The site on this target, a DUF4911 domain-containing protein from Thermodesulfobacteriota, posed a mixed chemical problem. A strand offered backbone hydrogen bonds and a positively charged arginine, while the helical surface beside it combined nonpolar and polar side chains. A nanobody had to complement both.

Target: MTNLPSDQNRCCRALYLRIAPARIGLLKFLLEGYDNLAVLSTDEARSGCVRLLVPRSRYQELMRFLTAIAGKLHA

Starting nanobody: QVQLQESGGGLVQAGGSLRLSCAASGGTSSIDAMGWFRQAPGKEREFVAASDWDDGSTYYADSVRGRFTISRDNAKNTVYLEMNSLKPEDTAVYYCAAQDIWISDYYNPATYAFWGQGTQVTVSS

Predicted starting complex, target first:
């Protein structure tokens, strides 16, 4: 599955982060535990670049979540 | 706790220049990017410029591209905004902000965890 349907792009937004590579699993776990707030895929795992796909209606909720947990995402 | 302190604001004539400084203290090793925002009376806070602290990439709002330059000192705890060819429309309170993790939406103030108190820039016509 290399591309998403175009209608998925209309309701969702991609956000990219750079976090400690060792913390990617933690972020995935936390997102899943928060009602699957966003879907995580690795963009470049060794550099810690991850892609979060979030519904546009939950974008601000995701921002509040990320700023609240950002300290846990450093090495 | 990261603390940000702006300085360098003031009154300047149109066409003039100012240099803003933002000193970061208190746990600065957790900063991944820094940027500048501004807010004119009655308007929403808007993005001005940002610098990625890892690779040094810089980003600018279209309204300031070519006139403003964001830079960082060697100690990596102070960021600058050099403002040239100033216009009355640049009049605003300028805020320094920091991301504790890099987030691609650098133009969105919601991605910044730490904020300074602001410094006034007034450009007279």

All structures and effects on binding described here were computed, and none was measured. Residues are numbered sequentially along each chain, without an antibody numbering scheme. Every change was made in the nanobody, and each variant was compared with its parent, the best design up to then.

## Variant 1: positions 105 and 108

Glycine in place of Asp105 and glutamate in place of Asn108, both in CDR3, were predicted to diminish binding. Asp105 had formed a salt bridge with target Arg13, a hydrogen bond with Tyr59 and contact with Leu15, none of which glycine kept. Glu108 took over the bridge and retained its position's bond to Tyr59, but binder Tyr107 lost its bond to Arg13. The starting design remained the parent.

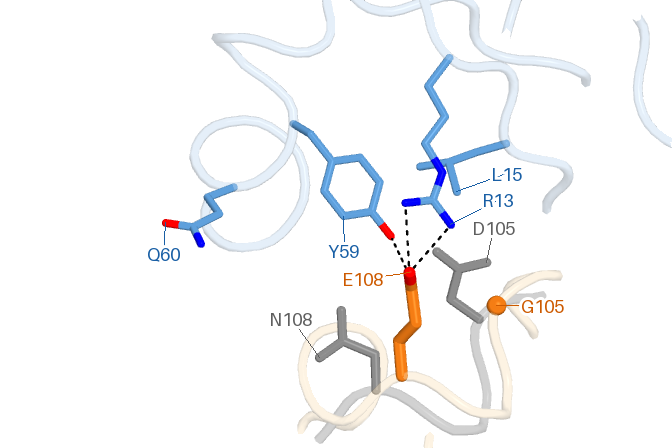
Glu108 and Gly105 near target Arg13, Leu15 and Tyr59, with old side chains gray, new ones orange and target residues blue. Dashes in these pictures mark polar contacts in a single prediction; some don't hold up in repeat predictions, and the text doesn't count them.

## Variant 2: positions 32, 54 and 103

Predicted affinity was lower with methionine in place of Asp32 (CDR1), glutamine in place of Asp54 (CDR2) and leucine in place of Ile103 (CDR3). The aspartates had lain near target Arg18, and Ile103 against Leu15 and Leu17. No reliable complex emerged, so lost charge and altered shape both remained possible causes.

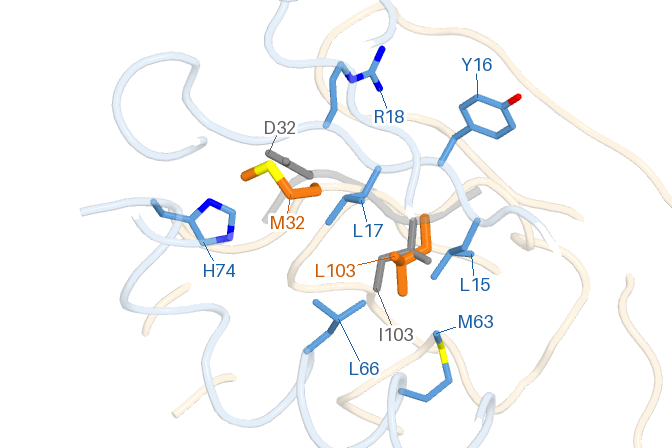
Leu103 and Met32 with target Leu15, Leu17 and Arg18.

## Variant 3: positions 30 and 100

Alanine in place of Ser30 (CDR1), with isoleucine in place of Asp100 (CDR3), was disfavored by the calculation. Ala30 settled against target His74, and Ile100 still touched Ala70, but the backbone hydrogen bond from position 100 to His74 disappeared. Binder Asp52 also lost its salt bridge to target Arg18, suggesting a wider shift.

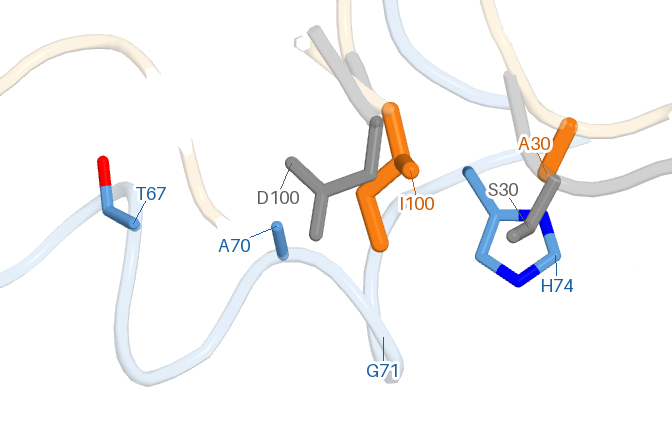
Ile100 and Ala30 near target Ala70, Gly71 and His74.

## Variant 4: positions 100 and 101

Tyrosine in place of Asp100 and leucine in place of Ile101 were together predicted to be harmful. Tyr100 added contact with target Gly71, whereas Leu101 kept Ile19 and Leu73 but lost Ala70. Binder Ile103 and Ala110 lost contacts too, perhaps because leucine's different branching unsettled the loop.

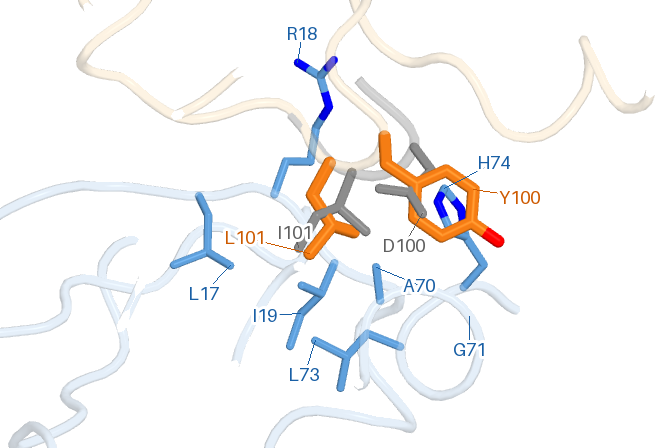
Leu101 and Tyr100 with target Ile19, Ala70, Gly71 and Leu73.

## Variant 5: positions 104 and 105

With glutamate in place of Ser104 and valine in place of Asp105, predicted affinity was much lower. Ser104 had paired backbone to backbone with target Tyr16 and made a further hydrogen bond to that backbone, an arrangement that may need a small polar side chain. Asp105's charge went too, and the complex could not be modelled dependably.

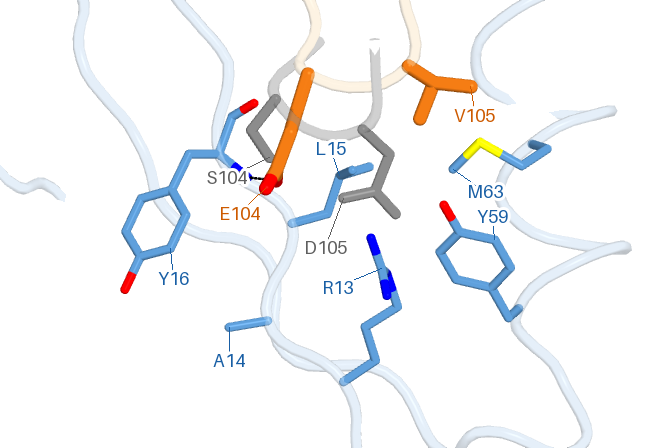
Val105 and Glu104 near target Arg13, Tyr16 and Tyr59.

## Variant 6: positions 52 and 101

The calculation strongly disfavored histidine in place of Asp52 (CDR2) combined with proline in place of Ile101. The pair removed the acid paired with target Arg18 and the side chain nestled among Ile19, Ala70 and Leu73. Proline also restricts the backbone, though the uncertain structure left the cause open.

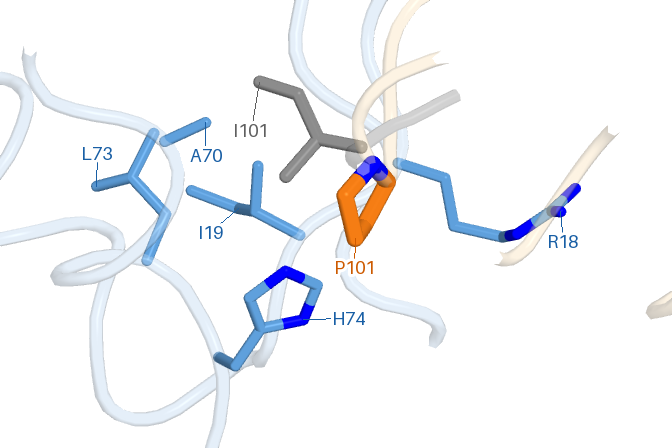
Pro101, overlaid on the parent's pose, near target Ile19, Ala70 and Leu73.

## Variant 7: positions 30 and 107

Glutamate in place of Ser30 and arginine in place of Tyr107 were predicted to be harmless but no help. Position 30 still only grazed target His74. Arg107 gave up the hydrogen bond to target Arg13 and found no lasting partner, suggesting that this bond mattered little. The parent was kept.

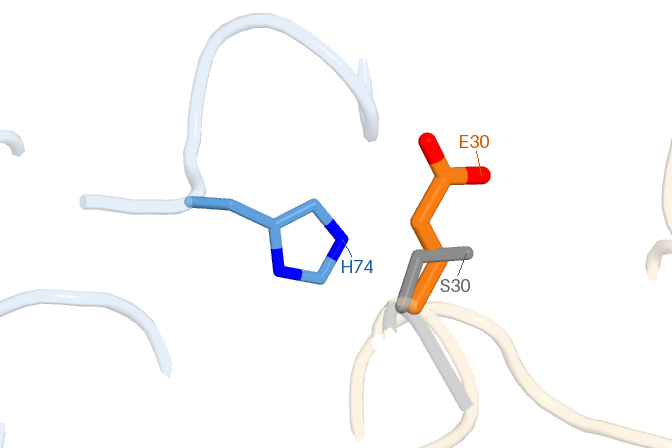
Glu30 beside target His74.

## Variant 8: positions 100 and 107

Arginine in place of Asp100 and tryptophan in place of Tyr107 were predicted to boost binding. The long arginine lay across target Ala70, Gly71 and His74, trading a backbone hydrogen bond for broader contact. Trp107 merely brushed target Arg13, so position 100 seemed the likelier source of the gain. This variant became the parent.

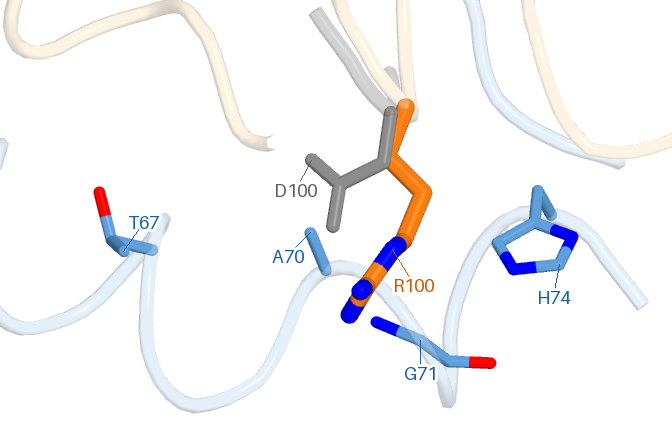
Arg100 with target Ala70, Gly71 and His74.

## Variant 9: positions 108, 111 and 113

The calculation favored histidine in place of Asn108, isoleucine in place of Thr111 and lysine in place of Ala113, all in CDR3. His108 exchanged a hydrogen bond to target Tyr59 for packing against Tyr59 and Met63. Ile111 firmed up a marginal contact with Met63, and Lys113 reached Thr67, which alanine had not. Larger side chains apparently covered the helix better, and all three were carried forward.

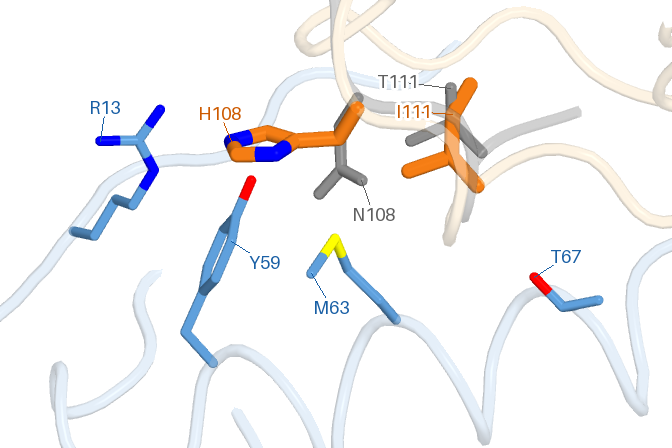
His108 and Ile111 near target Tyr59, Met63 and Thr67.

## Variant 10: positions 100 and 105

Predicted affinity was higher with tyrosine in place of Arg100 and serine in place of Asp105. In this parent, arginine had touched only target Ala70, whereas the flat ring also covered Gly71 and His74. Ser105 surrendered the polar links to target Arg13 and Tyr59, while binder Gln99 and Lys113 gained hydrogen bonds to target Thr67. Both changes were kept, and Tyr100's presence here hinted that Leu101 had burdened variant 4.

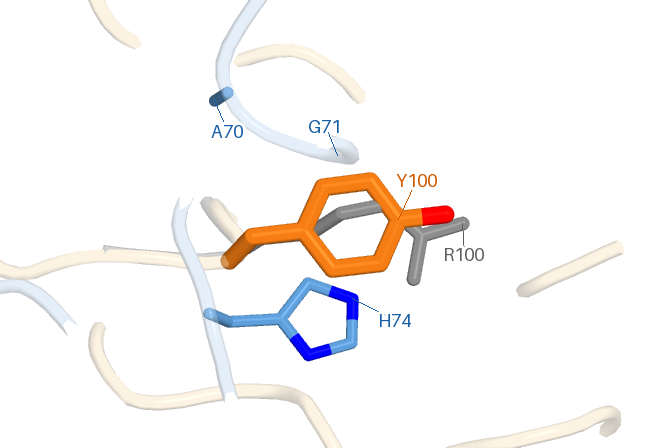
Tyr100 with target Ala70, Gly71 and His74.

## Variant 11: positions 103 and 104

Phenylalanine in place of Ile103 and proline in place of Ser104 were predicted to diminish binding sharply. Ile103 had fitted among target Leu15, Leu17 and Leu66, where a ring might be crowded. Proline lacks the amide hydrogen used in backbone pairing, such as Ser104 had made with target Tyr16. No trustworthy structure was available to test either idea.

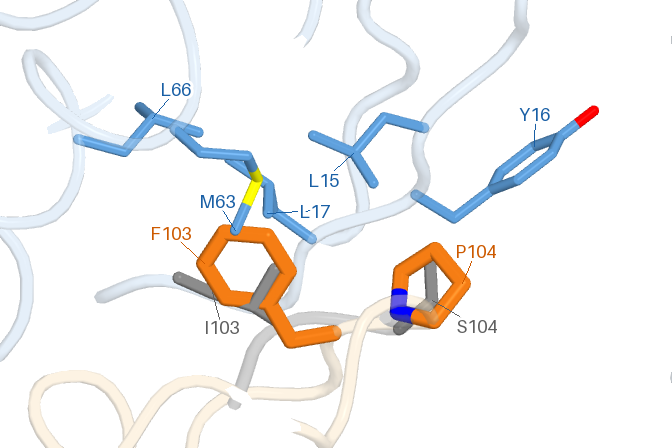
Phe103 and Pro104 near target Leu15, Tyr16, Leu17 and Leu66.

## Variant 12: positions 52, 54 and 100

Tyrosine in place of Asp52, glutamine in place of Asp54 and serine in place of Tyr100 were predicted to be very harmful. Both aspartates had formed salt bridges with target Arg18, which their neutral replacements scarcely reached. Ser100 hydrogen-bonded to target His74 but gave up the ring's broad coverage, and the bonds from binder Gln99 and Lys113 to target Thr67 vanished.

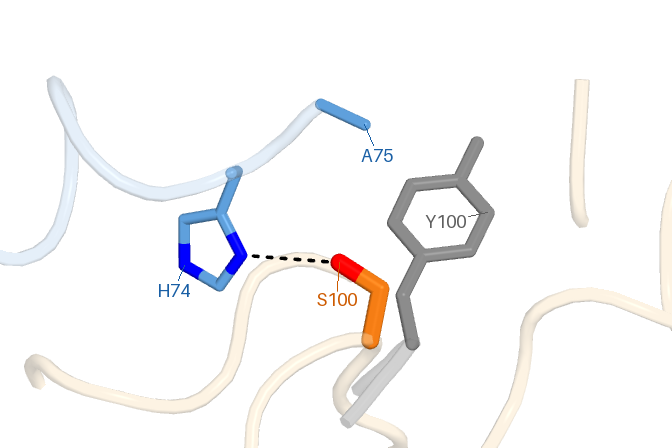
Ser100 near target His74 and Ala75, with the parent overlaid on the new pose.

## Variant 13: positions 101 and 105

Lysine in place of Ile101, with aspartate in place of Ser105, was heavily disfavored by the calculation, and no clear binding mode was found. Earlier parents had tolerated Asp105, so suspicion fell on lysine, which would bring a charge into the largely nonpolar patch around target Ile19, Ala70 and Leu73.

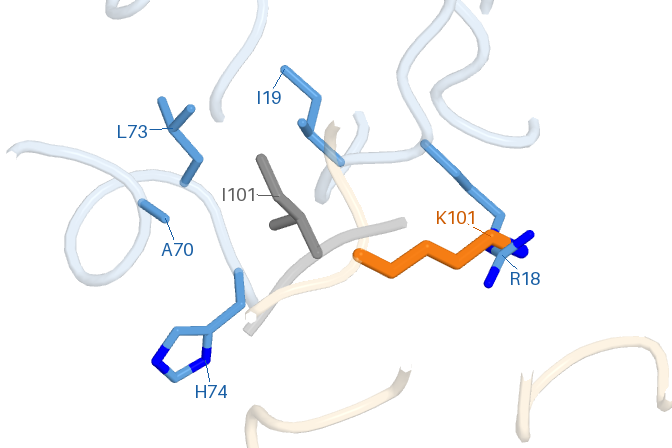
Lys101, overlaid on the parent's pose, near target Ile19, Ala70 and Leu73.

## Variant 14: positions 30, 52 and 105

Arginine in place of Ser30, asparagine in place of Asp52 and glutamate in place of Ser105 lowered predicted affinity. Glu105 gained contacts with target Leu15, Tyr59 and Met63, but Arg30 loosened from His74. Asn52, similar to aspartate in shape but uncharged, lost target Arg18, as did binder Asp32 and the packing of Trp102. Those losses plausibly outweighed the gains.

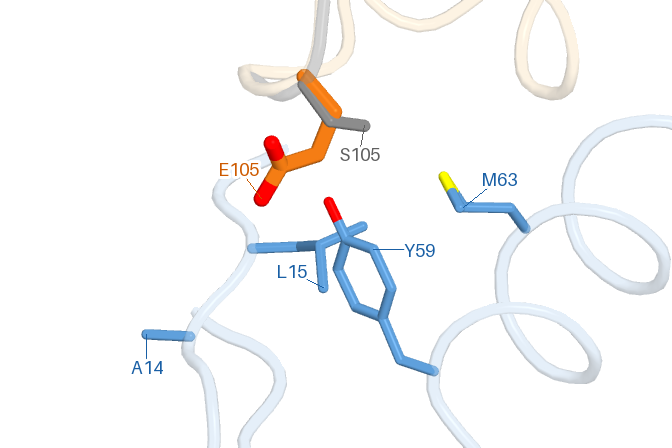
Glu105 with target Leu15, Tyr59 and Met63.

## Variant 15: positions 104 and 107

A large drop in predicted affinity followed isoleucine in place of Ser104 and valine in place of Trp107. The modelled complex was unreliable, but Trp107 had hardly touched target Tyr59. The likelier problem was a bulky side chain without a hydroxyl beside the backbone of target Tyr16.

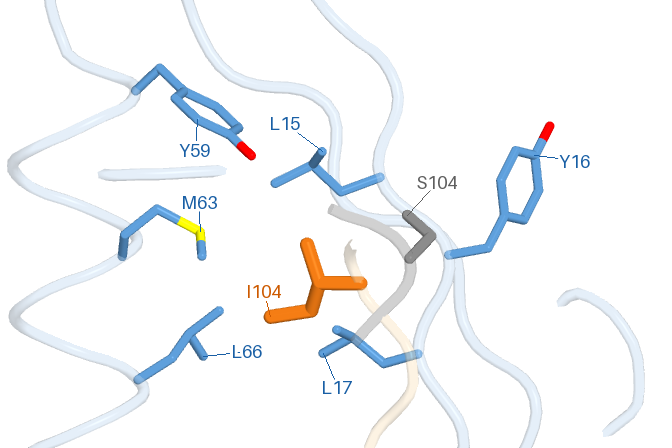
Ile104 near target Leu15, Tyr16 and Leu17.

## Variant 16: positions 100 and 102

Isoleucine in place of Tyr100 and methionine in place of Trp102 were predicted to diminish binding greatly. Two rings went at once, one from target Ala70, Gly71 and His74 and one from Arg18. Aliphatic side chains may have covered these surfaces poorly, although no convincing structure confirmed this.

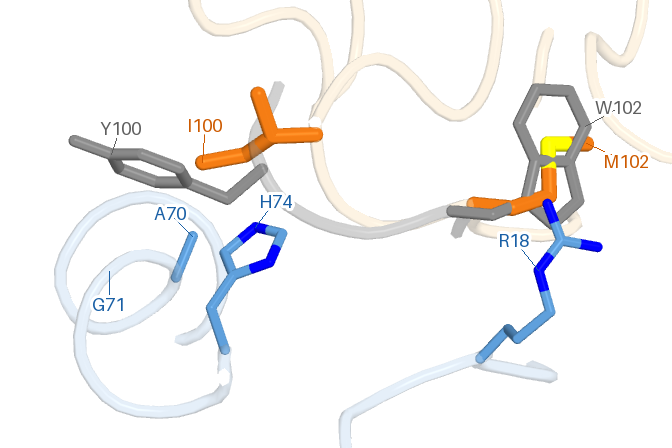
Ile100 and Met102 near target Arg18, Ala70, Gly71 and His74.

## Variant 17: positions 103, 112 and 113

The calculation strongly disfavored leucine in place of Ile103, alanine in place of Tyr112 and glutamine in place of Lys113. Ile103 had met three target leucines, Lys113 had bonded to the backbone of target Thr67, and Tyr112 had only skimmed that residue. As in variant 2, which also carried Leu103, the docking was uncertain, hinting that isoleucine's shape mattered.

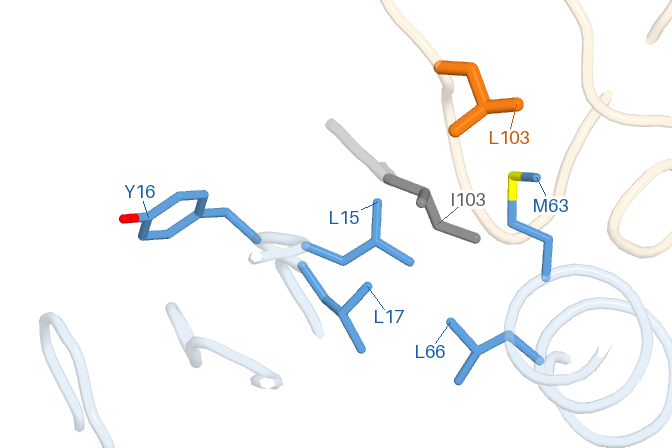
Leu103, overlaid on the parent's pose, near target Leu15, Leu17 and Leu66.

## Variant 18: positions 99 and 100

Isoleucine in place of Gln99 and arginine in place of Tyr100 were predicted to be severely harmful, and gave no credible complex. Arg100 had served in earlier parents, which pointed toward position 99, where isoleucine's side chain could not reproduce glutamine's hydrogen bond to target Thr67.

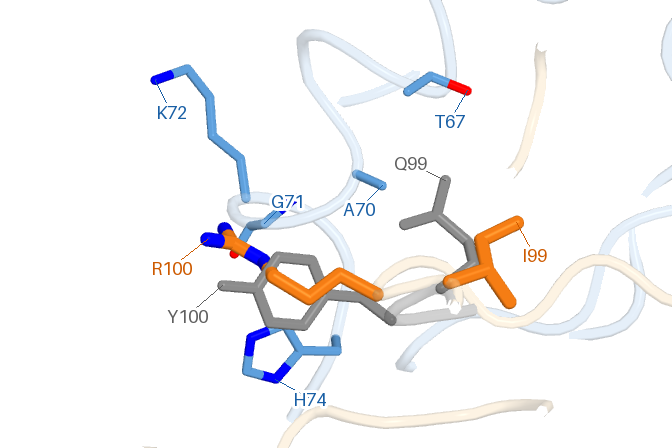
Arg100 and Ile99, overlaid on the parent's pose, near target Thr67, Ala70 and His74.

## What the predictions favored

Variant 10 was the best overall, with a confidently modelled interface and a much higher predicted affinity than the start. It carried Tyr100, Ser105, Trp107, His108, Ile111 and Lys113.

Final nanobody: QVQLQESGGGLVQAGGSLRLSCAASGGTSSIDAMGWFRQAPGKEREFVAASDWDDGSTYYADSVRGRFTISRDNAKNTVYLEMNSLKPEDTAVYYCAAQYIWISSYWHPAIYKFWGQGTQVTVSS

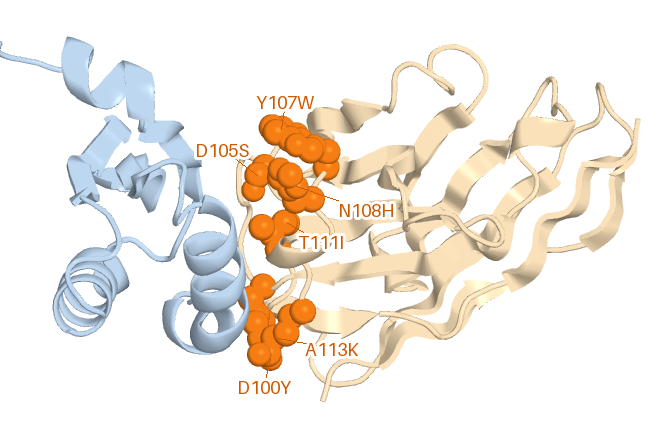
The final complex, with the target pale blue, the nanobody pale orange and side chains differing from the start as orange spheres.

Because changes always came in groups, each preference was an inference. The predictions favored a CDR3 that paired with the target strand through Trp102 and a small, polar Ser104, with isoleucines at 101 and 103 filling the nonpolar patches. They favored acids at binder positions 32, 52 and 54 around target Arg18. Along the helix, the preferred side chains were a flat ring at 100 over target Ala70, Gly71 and His74, His108 and nonpolar Ile111 against target Met63, and hydrogen-bonding Gln99 and Lys113 at target Thr67.

Polar links to target Arg13 appeared dispensable. The combinations to avoid were those that neutralized the acids, put proline in the strand-pairing segment, enlarged Ser104, or changed the shape or charge of isoleucines 101 and 103.